# Side-chain swaps in a minibinder against a DUF3568 family protein

The target was a bacterial DUF3568 family protein.

Target sequence: MPKKTFIALALLSVLVTATGCDTSLQVGDKVMGIQSGSFFFTDGTLRTQYKGASFDKTWEACEKTLKDMKALNIVKQKKISSGTMEAVMEGENVTITVEYVERDLTMVAVRIGVSGNNFASSLVHKKVKENLMKR

Starting minibinder: SKEAYEKVAALYVKRNGGKNPKEIVDWLEKNLDKEQSELVEKLAKDPKKAEALAEFLAFLPKNISDPKQRRKILRYYIRFMAN

Predicted structure:
């Protein structure tokens, strides 16, 4: 397993995004208790759970993330406790799945491209977390 | 825009040496479209973001061997940093 290359890319993404270990927001930002859990990259999809965020707030953060990143052709299907967003970014299909887990715990799954792109998906997750922390 | 590319390329060479800045500008022009050029122009207005992009350009060839993946990852990074 080429751990050095994969680890270096993942560490760069984590260092840039602060994913994998949760931190409190800075004091001037009302110290939000938003935490991301462990990231799991399986079958081309990058998944984590956001603690401290309701399903609806997380859905809105994902929606804003796609708009912020200039995704095209956003198609949304929102149900009561789950939903998907599909869009196009850099010529690739992007799918974000949001699922209610429990009060203030929401799962987000990001898939970019046919085989999946861990780095690009981690950037999307970072923006989602940033949008969850904004007031 | 070519001016924003030149600024980033100059930062790259200042920090990392090696390549002629023109080679870096040419590579950016070949691999980025108009939308990406506008995003680079936007992020280059922030000196910290311009430096981050220059450092990321140095990171890519050291860590990603596939040229198509380098281009793809760079485009996502620019999108993230500019927005």
């Amino acid at each position: 397993m080429p751990k050095k290359t994969f680890i270096a890319l993942a560490l760069l993404s984590v260092l840039v995004t602060a994913t994998g270990c949760d931190t409190s927001l800075q004091v001037g930002d009302k110290v939000m208790g938003i935490q991301s859990g462990s990231f799991f990259f399986t079958d081309g999809t990058l998944r984590t759970q956001y603690k401290g965020a309701s399903f609806d707030k997380t859905w809105e953060a994902c929606e804003k993330t796609l708009k912020d990143m200039k995704a095209l052709n956003i198609v949304k299907q929102k149900k009561i406790s789950s939903g998907t967003m599909e869009a196009v970014m850099e010529g690739e299909n992007v799918t974000i799945t949001v699922e209610y887990v429990e009060r203030d715990l929401t799962m987000v799954a990001v898939r970019i491209g046919v085989s999946g792109n861990n780095f690009a998906s981690s950037l999307v997750h970072k923006k989602v977390k940033e949008n969850l922390m904004k007031r | 825009s070519k001016e924003a590319y030149e600024k980033v390329a100059a930062l790259y060479v200042k920090r990392n040496g090696g390549k002629n800045p023109k080679e870096i500008v040419d590579w950016l022009e070949k691999n980025l479209d108009k939308e990406q050029s506008e995003l680079v122009e936007k992020l280059a207005k922030d000196p910290k973001k311009a430096e981050a992009l220059a450092e990321f350009l140095a990171f890519l060839p050291k860590n990603i061997s596939d040229p198509k993946q380098r281009r793809k990852i760079l485009r996502y990074y620019i999108r993230f940093m500019a927005n």

All structures here were predicted, and every change in binding was a computer model's assessment of those structures rather than a measurement.

## Contacts around the target's E90

The first variant combined Q to H at position 36, in binder helix 3, with K to R at position 68, in helix 5. Q36 had hydrogen-bonded to the target's E90, while K68 had no lasting contact with the target. The variant outperformed the starting binder in silico and became the working design. H36 kept the bond to E90 and R68 stayed clear of the target, but the binder settled differently and the backbone of its F80 gained a hydrogen bond to target K127. That adjustment may have helped, though neither swap could be credited alone.

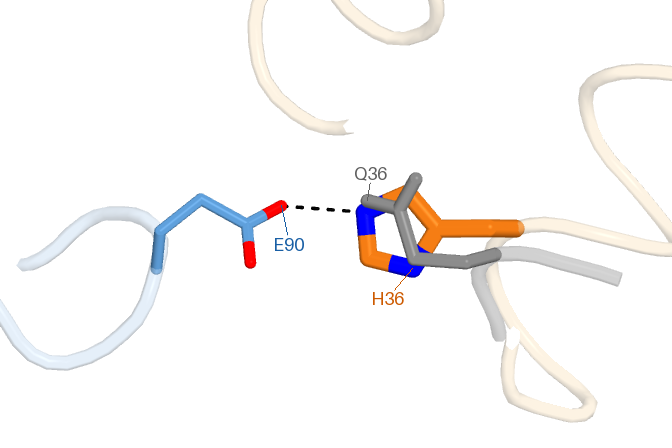
Q to H at position 36 beside target E90, with the old side chain in gray, the new one in orange and target residues in blue. These views use one predicted model apiece and draw its polar contacts as dashes; some don't hold up in repeat predictions, and the text doesn't count them.

Next came Y to N at position 76, in helix 5. The tyrosine had rested against target M89, E90, I112 and A120, with hydrogen bonds to the M89 backbone and to E92. Predicted affinity was far lower, and the swap was dropped. The variant could not be placed reliably on the target, so its contacts were unknown. Asparagine is probably too short and polar to replace a ring that both covers nonpolar surface and carries a hydroxyl out to polar partners.

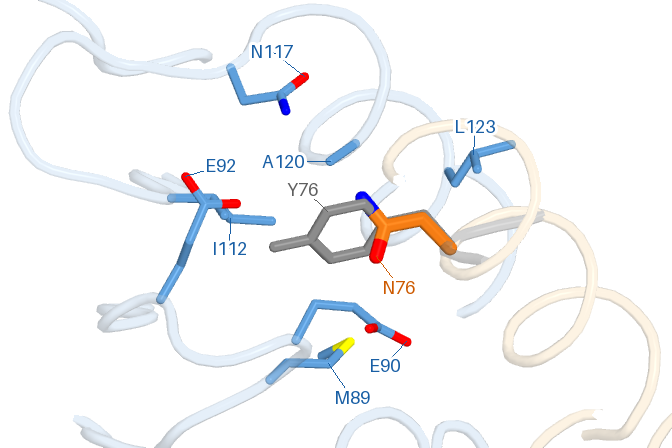
Y to N at position 76, overlaid on the earlier design's pose, with target M89, E90, E92, I112 and A120 among the residues shown.

## Helix 4 and the end of helix 5

F to A at position 56, in helix 4, was paired with A to D at position 82, in helix 5. F56 had lain against target F119, and A82 had no regular partner. This variant ranked far lower and was discarded. A56 lost touch with the target, while D82 formed a salt bridge with target K70. Removing the ring may have cost interface contact or support within the binder, and aspartate may have disturbed the helix end, but the two effects could not be separated.

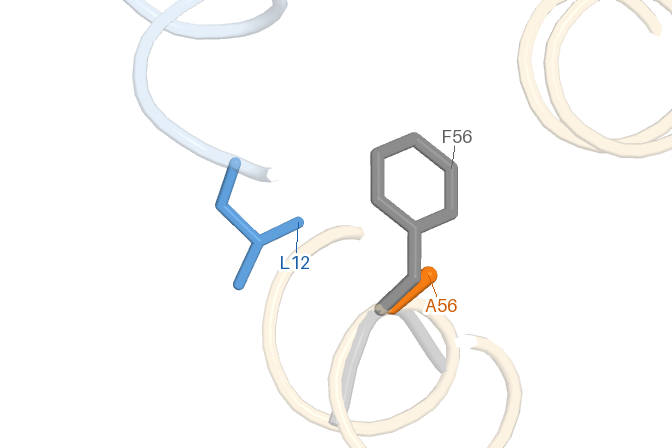
F to A at position 56 with target L12, the old binder superimposed on the new pose.

A to G at position 82 then removed a methyl group that had made no consistent target contact. The ranking was essentially unchanged, and alanine stayed. The binder moved on the target, but glycine found no partner either, suggesting that the methyl group had contributed little.

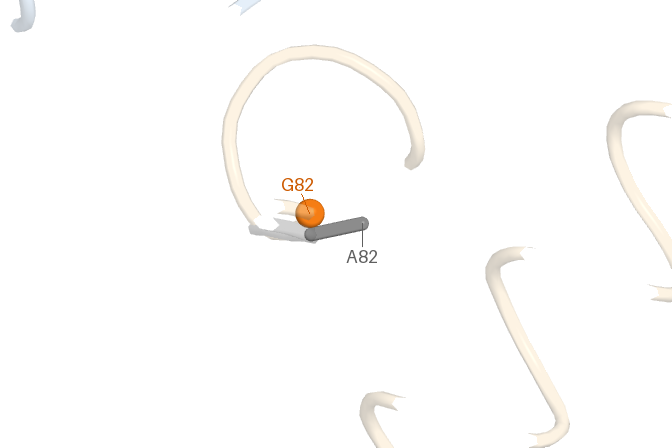
A to G at position 82, the old binder superimposed on the new pose, with no target residue near enough to show.

At position 80, in helix 5, the swap was F to Y. The phenylalanine had lain along target L123, K126, K127 and E130, its backbone hydrogen-bonded to K127. Predicted affinity was higher, and Y80 entered the working design. Tyrosine preserved these contacts and added a hydrogen bond to E130, while the backbone of binder N83 gained one to K127. The hydroxyl likely helped by reaching a carboxylate at the edge of the site without sacrificing the ring's fit.

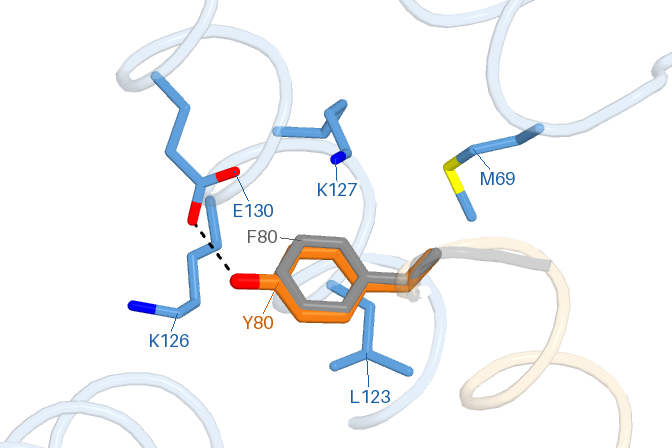
F to Y at position 80 with target M69, L123, K126, K127 and E130, the old binder superimposed on the new pose.

Another variant made the swap A to V at position 82, where alanine had stood apart from the target. It outperformed the working design in silico, and V82 was carried forward. Valine only grazed target D68. Elsewhere, binder L39 came to rest against target K70, and binder K42 drew near that same lysine despite their like charges. A snugger fit at this edge may explain the gain, although valine's own contact seemed too light to account for it.

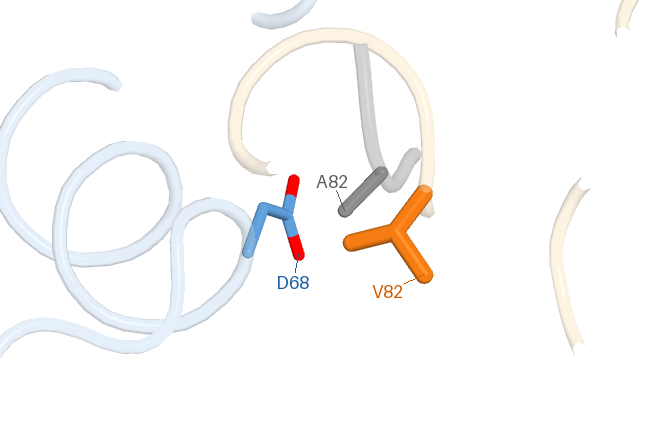
A to V at position 82 beside target D68.

## Basic residues of helix 5, with sites in helices 1 and 3

N to G at position 16, in helix 1, accompanied R to L at position 79, in helix 5. N16 had not engaged the target. R79 had lain against target M69, M89 and E90, hydrogen-bonded to the backbones of M69 and K70, and formed a salt bridge with E90. The pair ranked lower and was not kept. G16 made no contact, and L79 touched M69, K70, M89 and E90 without any polar bonds. In the altered pose, binder L39 left target K70, and binder F59 traded target L11 for F119. Losing arginine's bonds was a plausible cause, though glycine could also have weakened helix 1.

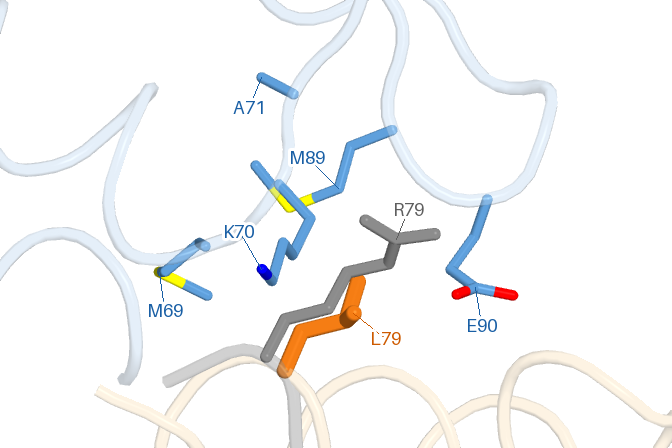
R to L at position 79 among target M69, K70, A71, M89 and E90.

K to L at position 72, also in helix 5, replaced a lysine that had leaned on target E92 and formed a salt bridge with it. Predicted affinity was about the same, so lysine remained. Leucine met target E90 instead, and as the binder repositioned, its F59 moved from target L11 to F119. Either the salt bridge was worth little, as is common on protein surfaces, or the new contacts offset its loss.

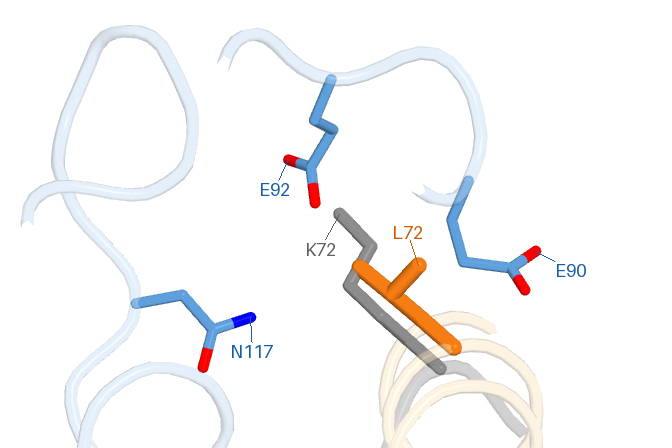
K to L at position 72 with target E90, E92 and N117.

In helix 1, V to I at position 8 enlarged a side chain that had no sustained contact with the target. The variant ranked level with the working design and was set aside. Isoleucine also stayed out of the interface, which probably explained the result, and binder F59 lost its contact with target L11 at no evident cost.

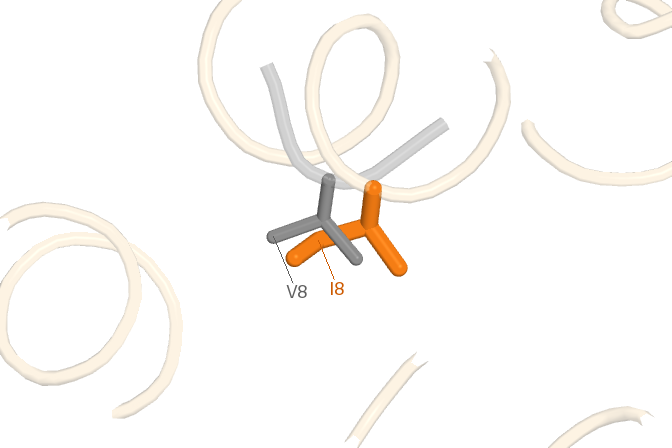
V to I at position 8, with no target residue close enough to be drawn.

H to V at position 36 was tested together with R to Y at position 79. H36 had hydrogen-bonded to target E90, and R79 had bridged that glutamate while bonding to the M69 and K70 backbones. The variant underperformed by a wide margin in silico, and both swaps were dropped. V36 no longer reached the target, and Y79 lay against M69, K70 and E90 without polar bonds. The binder also shifted, its F59 meeting target F119 and its K42 leaving target K70. Stripping E90 of both polar partners may have been especially costly, but neither swap's share was isolated.

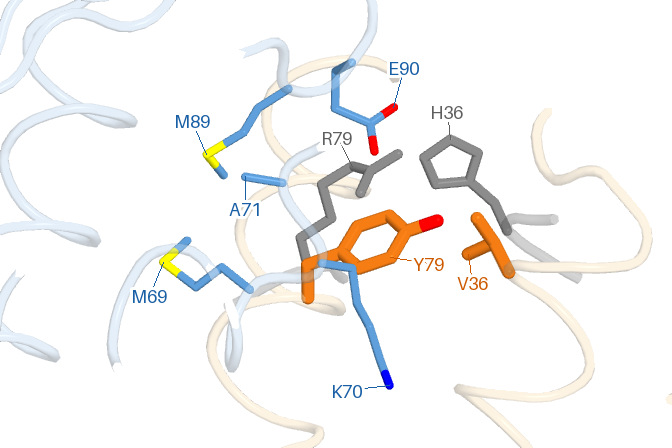
R to Y at position 79 and H to V at position 36, with target M69, K70, A71, M89 and E90.

## The face toward F119 and L123, and helix 1

Y to F at position 77 removed the hydroxyl from a helix 5 ring that had rested on target L123. The ranking hardly moved, and tyrosine was retained. F77 brushed target L11 and L123, while binder F59 picked up target L12. The hydroxyl had formed no bond to the target, which probably made it dispensable.

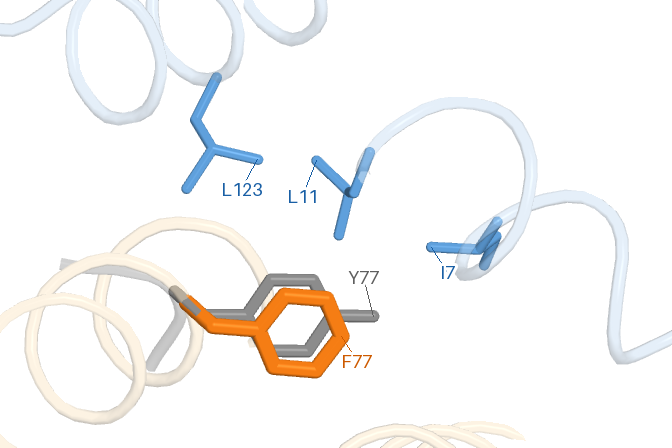
Y to F at position 77 with target I7, L11 and L123.

One helical turn away, I to L at position 73 reshaped a side chain that had sat against target F119. Predicted affinity was similar, and the swap was not adopted. Leucine met the same ring, suggesting that this contact did not depend on a precise shape.

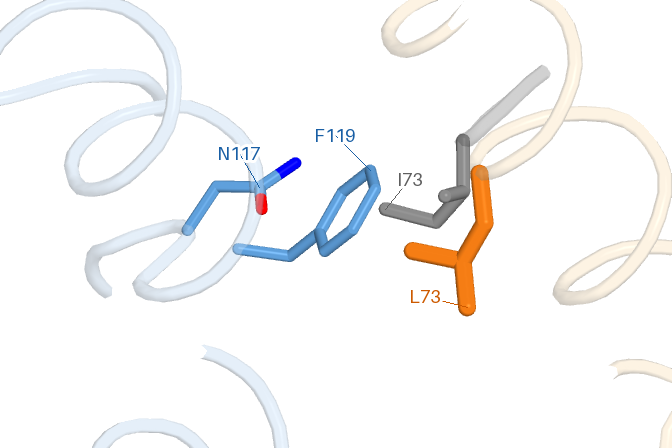
I to L at position 73 near target N117 and F119.

A further variant joined I to N at position 73 with Y to F at position 77, whose original residues had touched target F119 and L123, respectively. It performed comparably in silico, leaving the working design as it was. N73 still lay against F119, and F77 made only glancing contact with L123. Since even a polar residue was tolerated, position 73 seemed to depend little on hydrophobic burial.

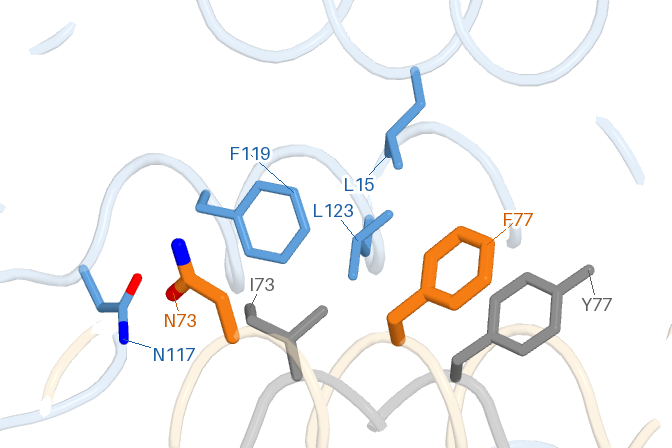
I to N at position 73 and Y to F at position 77, with target L15, N117, F119 and L123.

R to K at position 15 altered a helix 1 residue with no persistent target partner. The variant ranked about equally and was not pursued. Binder K15 sat near the target's likewise positive K4, and binder F59 lost target L11. Both changes were apparently too peripheral to matter.

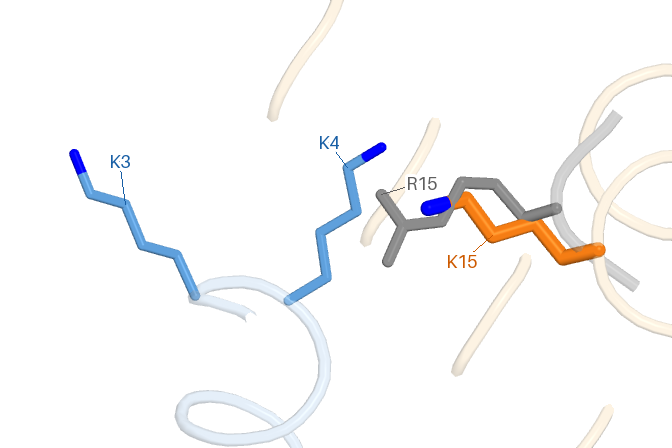
R to K at position 15 near target K3 and K4.

In helix 4, F to Y at position 56 added a hydroxyl to a ring that, in the current working design, no longer held a target contact. Predicted affinity showed no clear change, so phenylalanine stayed. Y56 skimmed target L123, and a change of pose brought binder F59 and I64 against target F119. These additions seemed to bring no net benefit, and either aromatic residue served here.

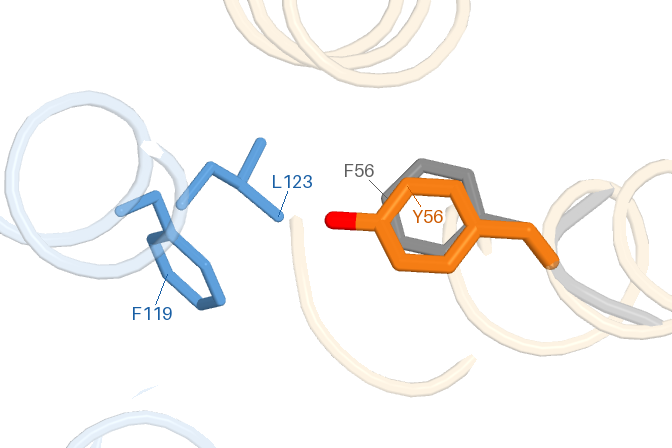
F to Y at position 56 with target F119 and L123, the old binder superimposed on the new pose.

R to H at position 15 exchanged the unengaged arginine for a shorter, mostly neutral side chain. This variant ranked alongside the working design and was not kept. Histidine found no stable partner, and binder F59 again parted from target L11. The positive charge at position 15 appeared unnecessary.

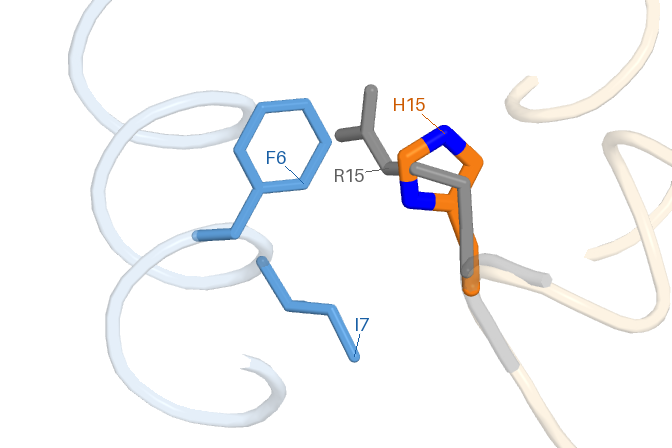
R to H at position 15 with target F6 and I7, the old binder superimposed on the new pose.

R to D at position 15 reversed the charge of the same noncontacting residue. Performance in silico was much the same, and arginine remained. Aspartate formed no lasting interaction with the target. With basic, neutral and acidic residues all tolerated, the position probably lay outside the effective interface.

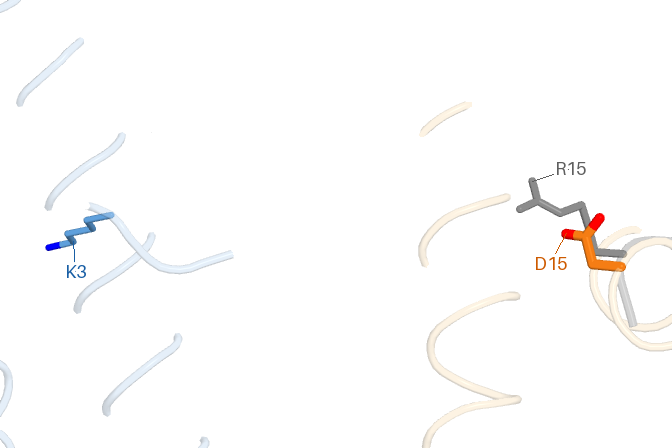
R to D at position 15 near target K3.

## Helix 5 from position 75 to 80

R to Q at position 75 was combined with R to V at position 79. R75 had lain against target E90, and R79 had supplied its salt bridge to E90 and its hydrogen bonds to the M69 and K70 backbones. Predicted affinity was lower, and both arginines were retained. Q75 only brushed E90, and V79 touched M69, K70 and E90 without polar bonds. Binder H36 settled against E90, binder K72 exchanged its salt bridge with target E92 for a hydrogen bond to the E90 backbone, and binder L39 lost target K70. Every variant lacking R79 had ranked lower, which pointed to its polar bonds, although each had carried a second swap.

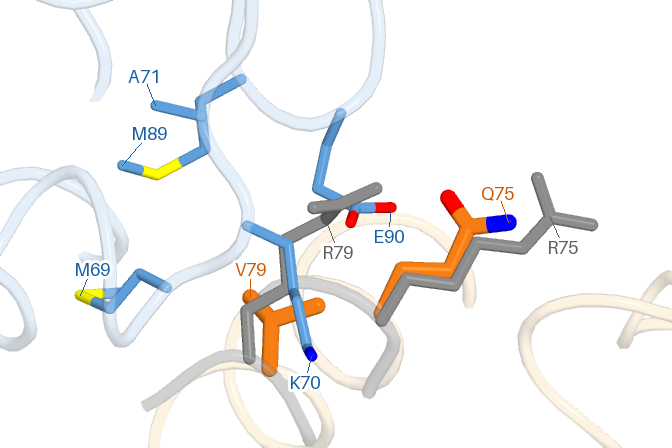
R to V at position 79 and R to Q at position 75, with target M69, K70, A71, M89 and E90.

Y to I at position 80 replaced the ring that had spanned target L123, K126, K127 and E130, with hydrogen bonds to the latter two. The variant ranked far lower and was discarded. Isoleucine touched target M89, L123, V124 and K127 and made neither bond. The binder was displaced, bringing its F59 to target F119 and its M81 to target K126. Meanwhile, binder L39 left target K70, R75 left target E90, and Y76 lost its bond to the target's M89 backbone. The short, branched side chain probably could not seat helix 5 as phenylalanine and tyrosine had.

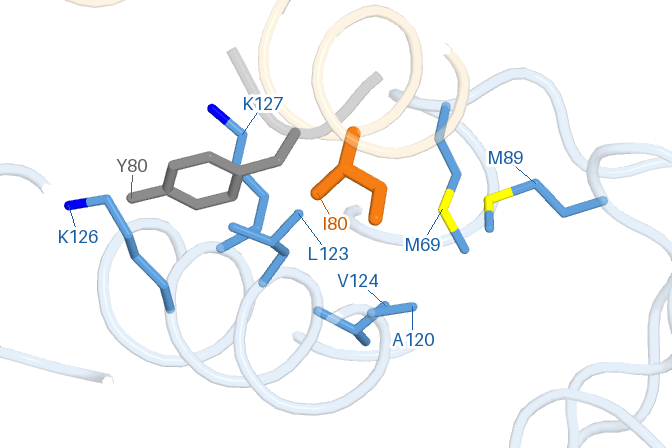
Y to I at position 80 with target M89, L123, V124, K126 and K127 among the residues shown.

## The interface as a whole

The best design carried Q to H at position 36, K to R at position 68, F to Y at position 80 and A to V at position 82. It ranked far higher than the starting binder, and its interface was predicted with confidence.

Final minibinder: SKEAYEKVAALYVKRNGGKNPKEIVDWLEKNLDKEHSELVEKLAKDPKKAEALAEFLAFLPKNISDPRQRRKILRYYIRYMVN

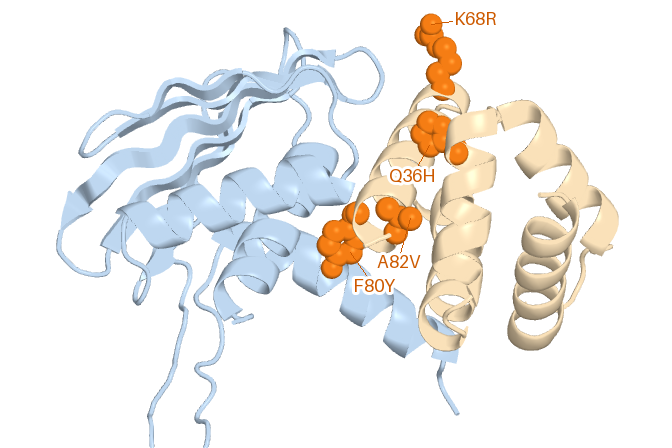
The final complex, with the target in pale blue, the binder in pale orange and side chains that differ from the start as orange spheres.

The predictions favored an interface carried by binder helix 5. Position 76 called for tyrosine, covering target M89, E90, I112 and A120 while hydrogen-bonding to the M89 backbone and E92. Position 80 called for an aromatic ring along target L123, K126 and K127, preferably tyrosine to reach E130. Arginine appeared best at position 79, where it linked target E90 with the M69 and K70 backbones, though that evidence came only from paired swaps. A hydrogen-bonding residue at position 36 also suited E90, with the same caveat. At position 82, valine was preferred to alanine.

Binder positions 8, 15, 72, 73 and 77 accepted the swaps tried without a predicted gain, and position 56 accepted either phenylalanine or tyrosine. The predictions argued against asparagine at 76, isoleucine at 80, variants that left target E90 without its polar partners, and alanine at 56 combined with aspartate at 82. Overall, they favored keeping the helix 5 side chains that provide both close contact and polar bonds, since extra nonpolar contacts elsewhere did not make up for their loss.